# Shaping a minibinder against a DUF4267 protein

A proline set within a helix, flanked by leucines and valines, marks the binding site on this DUF4267 domain-containing protein from Aspergillaceae. A 78-residue minibinder covers that greasy surface with three helices and meets polar residues at either end. All structures and effects on binding described here are computed, not measured.

Target sequence: MSDSNHLTYLPYILDAATCAIGSLLIYSGVKGTFIDPLAWAKGFGLPTATPENVVLFPSATGRNLGAGIFVWAMILLRERKVLGIFLMCWSWAGVADTKVLYAHPKGTNRAMHIRNTVLVLVLGPLLIQSSRS

Starting binder: SEEDQEQQLELIIAAIELMNEFTPETAEKFRAALKKLFEDNGLSDDFFEGYAGLAIGLLKLFNEDMAKIESGEDDDDN

Co-folded model of the target and the binder:
Amino acid sequence: MSDSNHLTYLPYILDAATCAIGSLLIYSGVKGTFIDPLAWAKGFGLPTATPENVVLFPSATGRNLGAGIFVWAMILLRERKVLGIFLMCWSWAGVADTKVLYAHPKGTNRAMHIRNTVLVLVLGPLLIQSSRS
Amino acid sequence: SEEDQEQQLELIIAAIELMNEFTPETAEKFRAALKKLFEDNGLSDDFFEGYAGLAIGLLKLFNEDMAKIESGEDDDDN
């Protein structure tokens, strides 16, 4: 009884996770690129961020915006296989984020970034398999 | 299909279990679930080995970081 309930809701869970990822990428892209790069960099895990040393951060969050738009475009076009492949590739952005936070002596939020990266690493293959039905 | 959905659920559960506790057993369960999904979708063994290693390595770091937070070790760096 209980085990079959998970199979009933599984497609909705995958869709919700994909929407959450796409929306987070857009939101972080807008906030970190155009609204308040310094505040976003500190919340990202770089508490020593200053206007002078945050100069390149909008380049990273601008790429998040592009990726998030692509994710939503693929959601709307119902291209789950392409989206799954993209997420498998995009997971390297999370690897880079993790590297930055471990290299930074005062970096914070490391566990959050790893969790999010693993979500992307797992979701990508799941979307590829779900696309073959 | 029900088989595909069961494989998807198996991978999700294995990922959660590995995130909660990093042991050789939880790592192998995750690796096996991911490998089955790769094989059934025609993804190469070489790609699998790199991808699985990346995922498992990140989950090892996650568990190490959570242990440091729980022990208060990160507070000593401030």

Each trial alters the working design, the best binder so far, and its changes are kept only if predicted binding improves.

## Trial 1: I12L and Y51V

The binder's Ile12 rests on target Leu126. Its Tyr51 lies against target Met88, Leu121 and Pro125 and hydrogen-bonds to the Leu121 backbone. Following I12L and Y51V, the target is predicted to be bound about as well as before.

Leu12 has no steady contact, and Val51 keeps only Met88 and Leu121. The tyrosine's hydrogen bond appears dispensable, but neither change is kept.

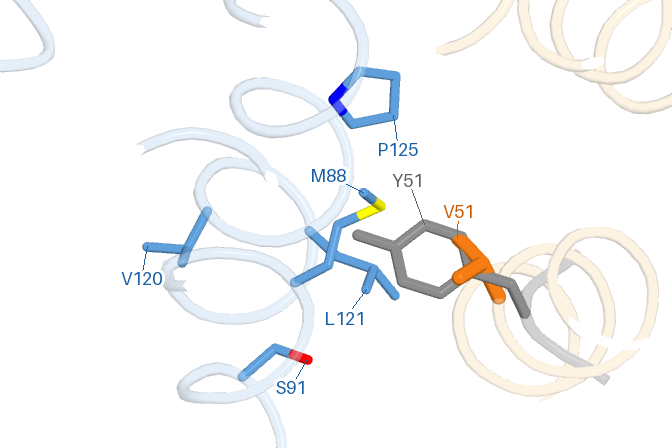
Y51V beside target Met88, Ser91, Val120, Leu121 and Pro125, with the old side chain gray, the new one orange and target residues blue. Dashes in these pictures mark polar contacts in a single prediction; the description keeps to bonds found in a majority of the models.

## Trial 2: L37I and L61V

Leu37, on binder helix 2, touches target Pro125, Leu126 and Gln129, while Leu61 on helix 3 grazes target Tyr102 and Ile114. If edited by L37I and L61V, the binder is predicted to bind more strongly.

Ile37 gives up Leu126, and Val61 settles against Tyr102 and Ile114. Either β-branched side chain may fit more snugly, though their effects cannot be separated. Both enter the working design.

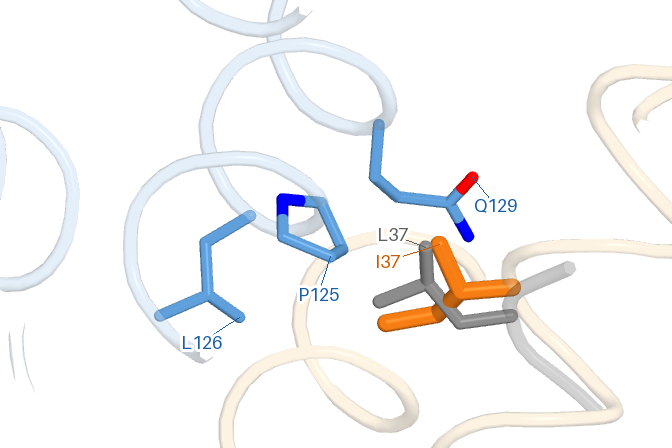
L37I beside target Pro125, Leu126 and Gln129.

## Trial 3: F47Y

The binder's Phe47 leans on target Met88. Once F47Y is made, binding is expected to stay about level.

Tyr47 keeps that contact, suggesting that the ring does the packing and the hydroxyl adds little. Phe47 stays.

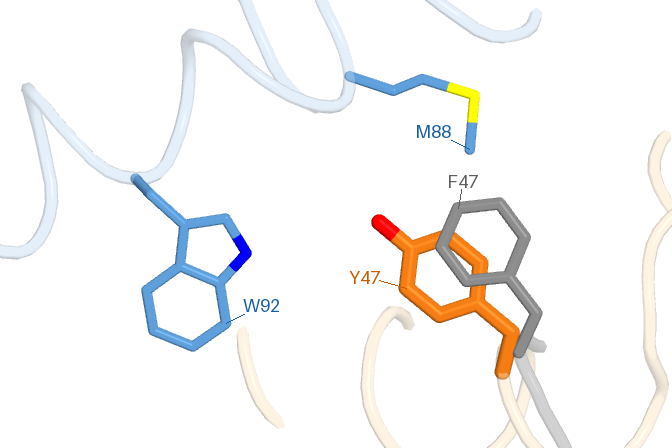
F47Y beside target Met88 and Trp92.

## Trial 4: Q8E and Y51K

The binder's Gln8 meets target Leu10, Leu126 and Gln129, hydrogen-bonding to the Leu126 backbone, and its Tyr51 covers target Met88, Leu121 and Pro125. With Q8E and Y51K, the modelled binder may well bind far less avidly.

Glu8 bonds instead to the target's Ser130 backbone. Lys51 leaves Pro125 and bonds to target Ser91 and the Met88 backbone. These bonds probably cannot repay the cost of stripping water from two charges, and the pair is dropped.

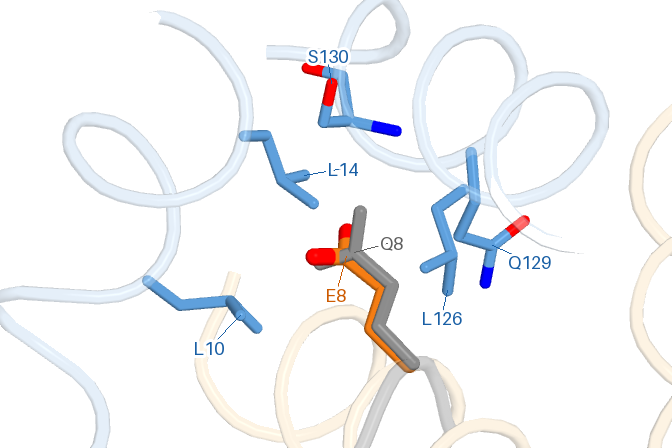
Q8E among target Leu10, Leu14, Leu126, Gln129 and Ser130.

## Trial 5: L9G and A55E

The binder's Leu9 brushes target His6, Leu7 and Leu10, and its Ala55 just reaches target Leu121. By prediction, L9G and A55E probably leave it binding far less tightly.

Gly9 skims Leu10, while Glu55 presses on Leu121 and hydrogen-bonds to the target's Val122 backbone. Glycine may loosen helix 1, or the carboxylate may be costly to bury. Neither is kept.

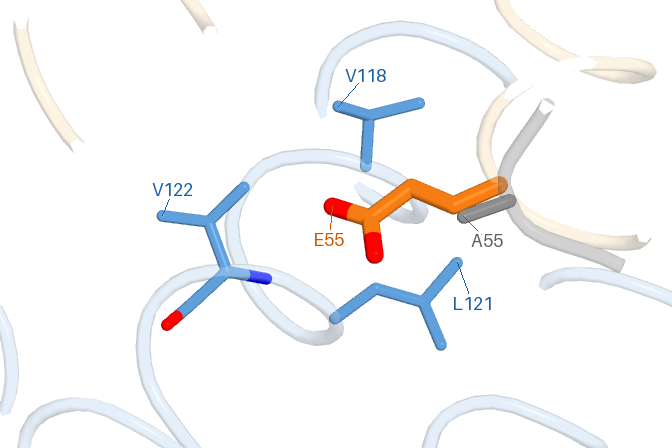
A55E beside target Val118, Leu121 and Val122.

## Trial 6: D4Q and I37L

The binder's Asp4 forms a salt bridge with target Arg132, and its Ile37 touches target Pro125 and Gln129. Following D4Q and I37L, the target is expected to be bound less well.

Gln4 touches Gln129 but loses the bridge, while Leu37 regains target Leu126. The lost charge pair, the return to leucine or both could be responsible. Asp4 and Ile37 stay.

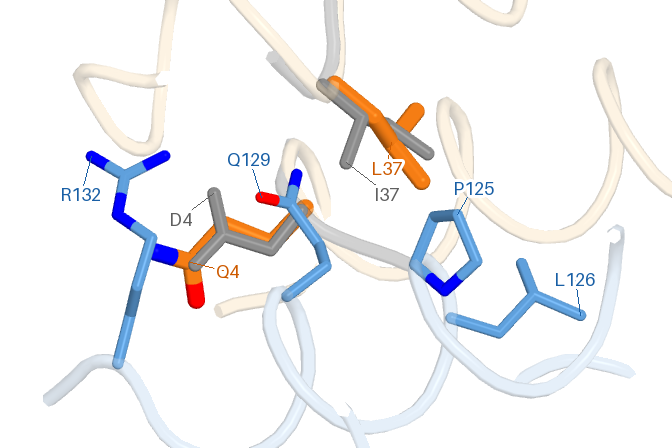
I37L and D4Q beside target Pro125, Leu126, Gln129 and Arg132.

## Trial 7: E2R

The binder's Glu2 only grazes target Leu7. If edited by E2R, the binder is predicted to bind about as strongly.

Arg2 is equally peripheral, which likely explains why reversing the charge matters so little. Glu2 remains.

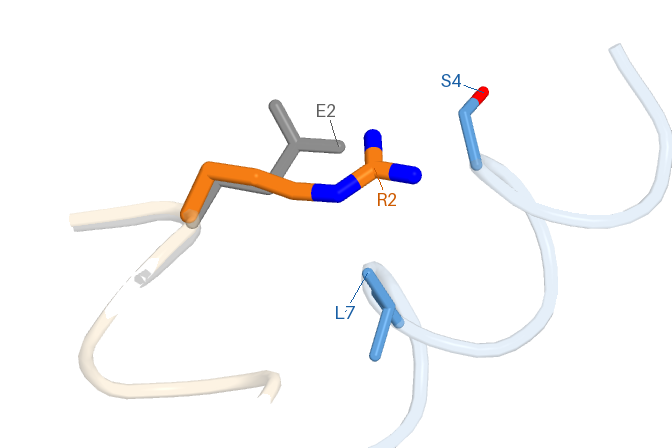
E2R near target Ser4 and Leu7.

## Trial 8: L59A

Leu59, on binder helix 3, sits against target Val118. Once L59A is made, binding is expected to increase.

Ala59 hardly reaches Val118, but binder Ala15 now meets target Val122, and binder Leu58 meets target Ile114. Removing bulk plausibly lets the surrounding helices sit closer to the target. Ala59 joins the working design.

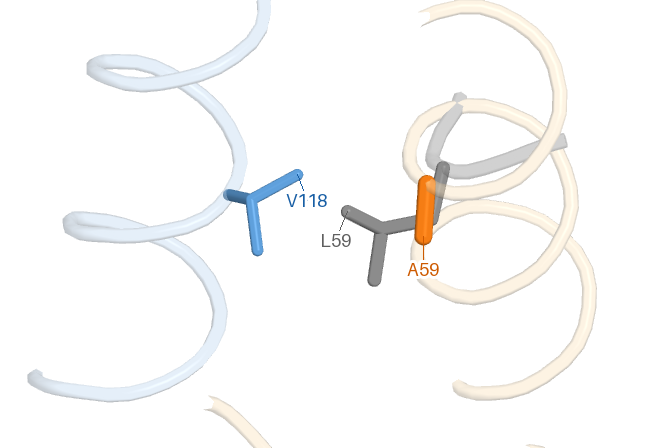
L59A beside target Val118.

## Trial 9: D4E and L34D

The binder's Asp4 engages target Gln129 and Arg132, and its Leu34 rests on target Pro125. With D4E and L34D, the modelled binder may well bind much less avidly.

Glu4 preserves the salt bridge, whereas Asp34 nearly loses Pro125. Trading a hydrophobic contact for a charge beside the proline ring is the likelier cause, although it is not tested alone. Both changes are discarded.

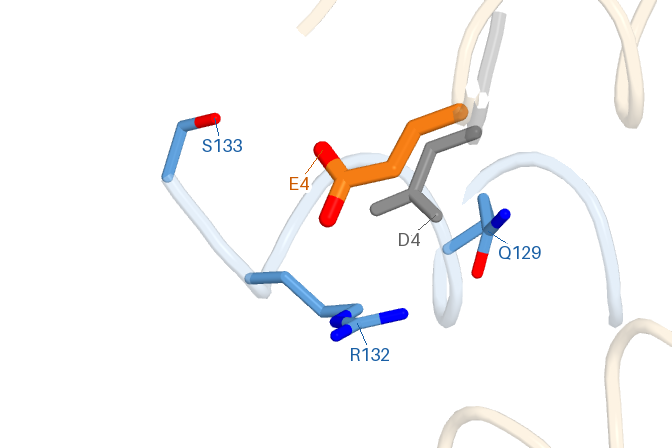
D4E beside target Gln129, Arg132 and Ser133.

## Trial 10: L9A and L11P

In binder helix 1, Leu9 skims target Leu10, and Leu11 lies on target Val122 and Leu126. Probably, L9A and L11P leave the binder with a far weaker predicted grip.

Ala9 stays marginal, Pro11 loses Val122, and binder Asp4 loses its bridge to target Arg132. Proline lacks the amide hydrogen that a helix uses for bonding, so it may distort this segment. Both leucines stay.

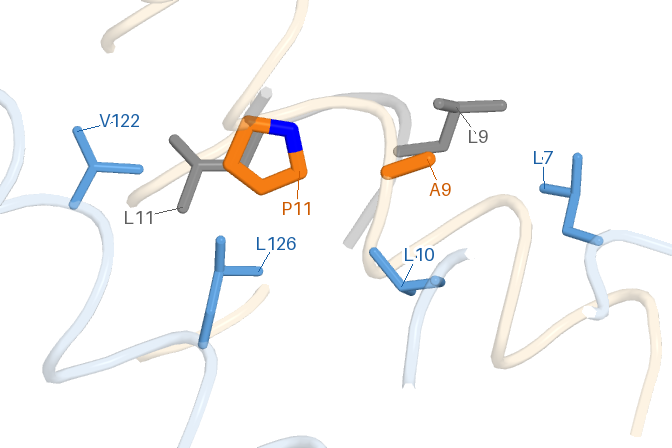
L11P and L9A beside target Leu7, Leu10, Val122 and Leu126.

## Trial 11: V61I and D76E

The binder's Val61 touches target Tyr102 and Ile114, while Asp76 in its tail has no steady partner. Following V61I and D76E, the target is predicted to be bound about equally well.

Ile61 makes the same contacts and Glu76 stays free, so these conservative changes seem to offer nothing new. Neither is kept.

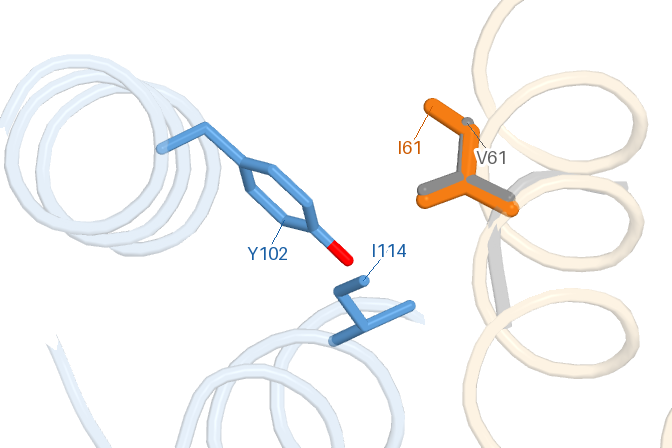
V61I beside target Tyr102 and Ile114.

## Trial 12: F30E and N41Y

On binder helix 2, Phe30 covers target Val122, and Asn41 touches target Ile128 and hydrogen-bonds to Gln129. If edited by F30E and N41Y, the binder is predicted to bind far less strongly.

The binder cannot be placed reliably, so its contacts explain nothing. A buried charge at position 30 or crowding at 41 is plausible. The pair is dropped.

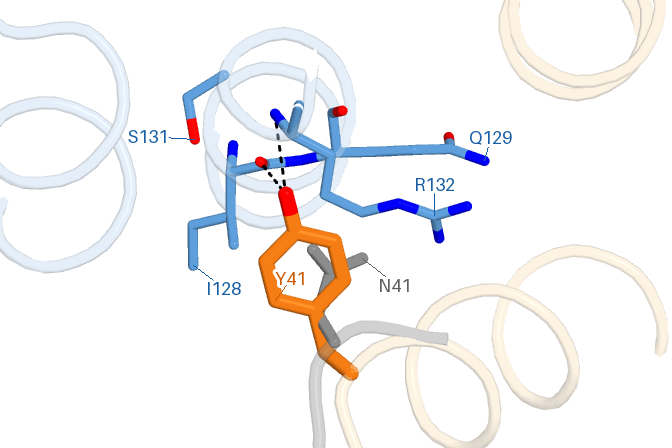
N41Y with target Ile128, Gln129, Ser131 and Arg132.

## Trial 13: V61L and D65E

The binder's Val61 lies against target Tyr102 and Ile114, and its Asp65 hydrogen-bonds to that tyrosine. Once V61L and D65E are made, binding is expected to rise above that of the working design.

Leu61 only brushes its partners, but Glu65 keeps the hydrogen bond and also reaches target Arg110 and Ala111. The longer acid may suit this positively charged edge, though its effect is not isolated. Both changes are carried forward.

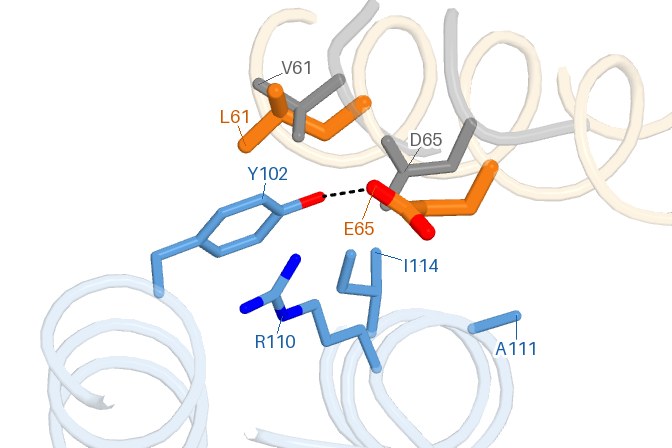
D65E and V61L beside target Tyr102, Arg110, Ala111 and Ile114.

## Trial 14: Q7M and F62D

The binder's Gln7 hydrogen-bonds to target Gln129, and its Phe62 spans target Ala111, Ile114 and Arg115. With Q7M and F62D, the modelled binder may well bind much as before.

Met7 rests on Gln129 without the bond, and Asp62 forms a salt bridge with Arg115. At this edge, charge pairing may offset lost packing. The working design stands.

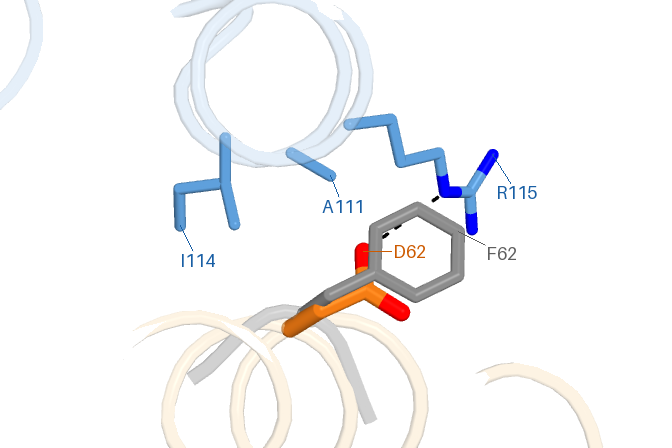
F62D beside target Ala111, Ile114 and Arg115.

## Trial 15: L9V and D40K

The binder's Leu9 grazes target His6 and Leu10, and its Asp40 bonds through the backbone to target Arg132. By prediction, L9V and D40K probably leave it binding about as tightly.

Val9 remains peripheral. Lys40 brings a like charge near Arg132 but keeps the backbone bond and adds packing, which may balance the repulsion. Neither is adopted.

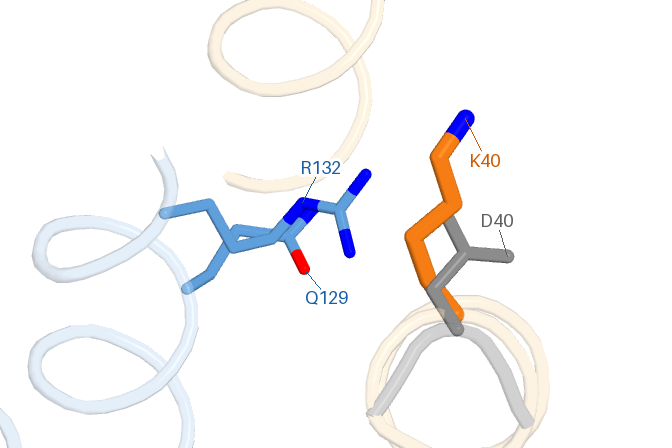
D40K beside target Gln129 and Arg132.

## Trial 16: D77N

Asp77, in the binder's tail, makes no lasting contact. Following D77N, the target is expected to be bound about as well as before.

Asn77 just reaches target Lys106, probably too lightly to matter. Asp77 stays.

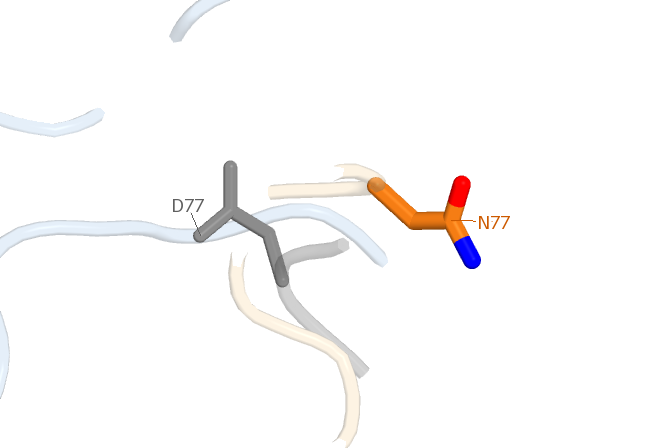
D77N, with the old binder laid onto the new pose and no target residue near enough to draw.

## Trial 17: L58M and N78D

The binder's Leu58 touches target Ile114 and Thr117, while its terminal Asn78 has no steady partner. If edited by L58M and N78D, the binder is predicted to bind about as strongly.

Met58 keeps both contacts and adds target Thr98, and Asp78 stays free. Either hydrophobic side chain seems to fill the space adequately, and neither change is kept.

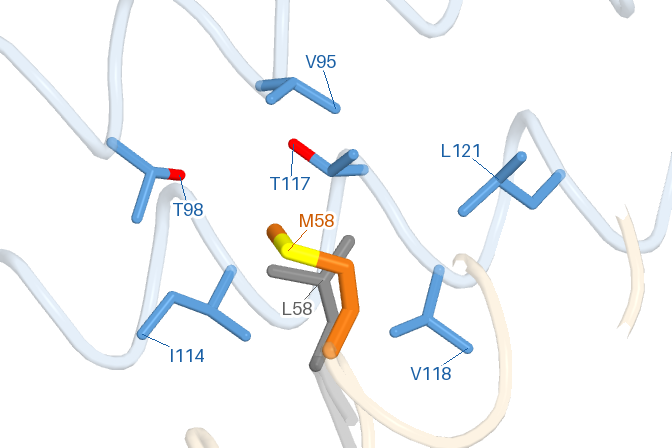
L58M among target Val95, Thr98, Ile114, Thr117, Val118 and Leu121.

## The final design and what the target wants

The best design comes from trial 13. It differs from the start by L37I, L59A and D65E, and its predicted binding is far better.

Final binder: SEEDQEQQLELIIAAIELMNEFTPETAEKFRAALKKIFEDNGLSDDFFEGYAGLAIGLAKLFNEEMAKIESGEDDDDN

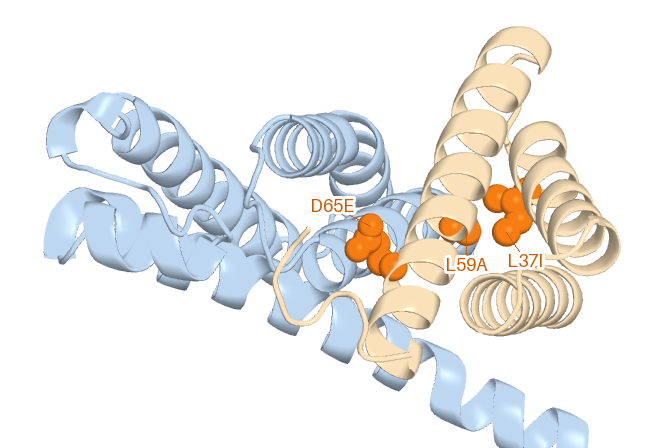
The final complex, with the target pale blue, the binder pale orange and side chains that differ from the start as orange spheres.

The predictions favor a hydrophobic center. Binder Leu11, Phe30, Leu34, Ile37, Phe38 and Tyr51 surround the target's Leu121, Val122, Pro125 and Leu126, and binder Phe47, Leu54 and Leu58 extend the cover toward target Met88, Trp92 and Ile114. Size needs matching too, since alanine is favored over leucine at binder position 59.

At the edges, the favored design places acids near target arginines: Asp4 by Arg132, and Glu65 by Arg110 and Tyr102. Binder Gln8 and Asn41 add neutral hydrogen bonds. Binder positions 2, 40 and 62 tolerate the charge changes tried, and the tail appears to contribute little.

Although the evidence comes from paired changes, the predictions argue against charges at binder positions 8, 30, 34, 51 and 55, and against glycine or proline within helix 1.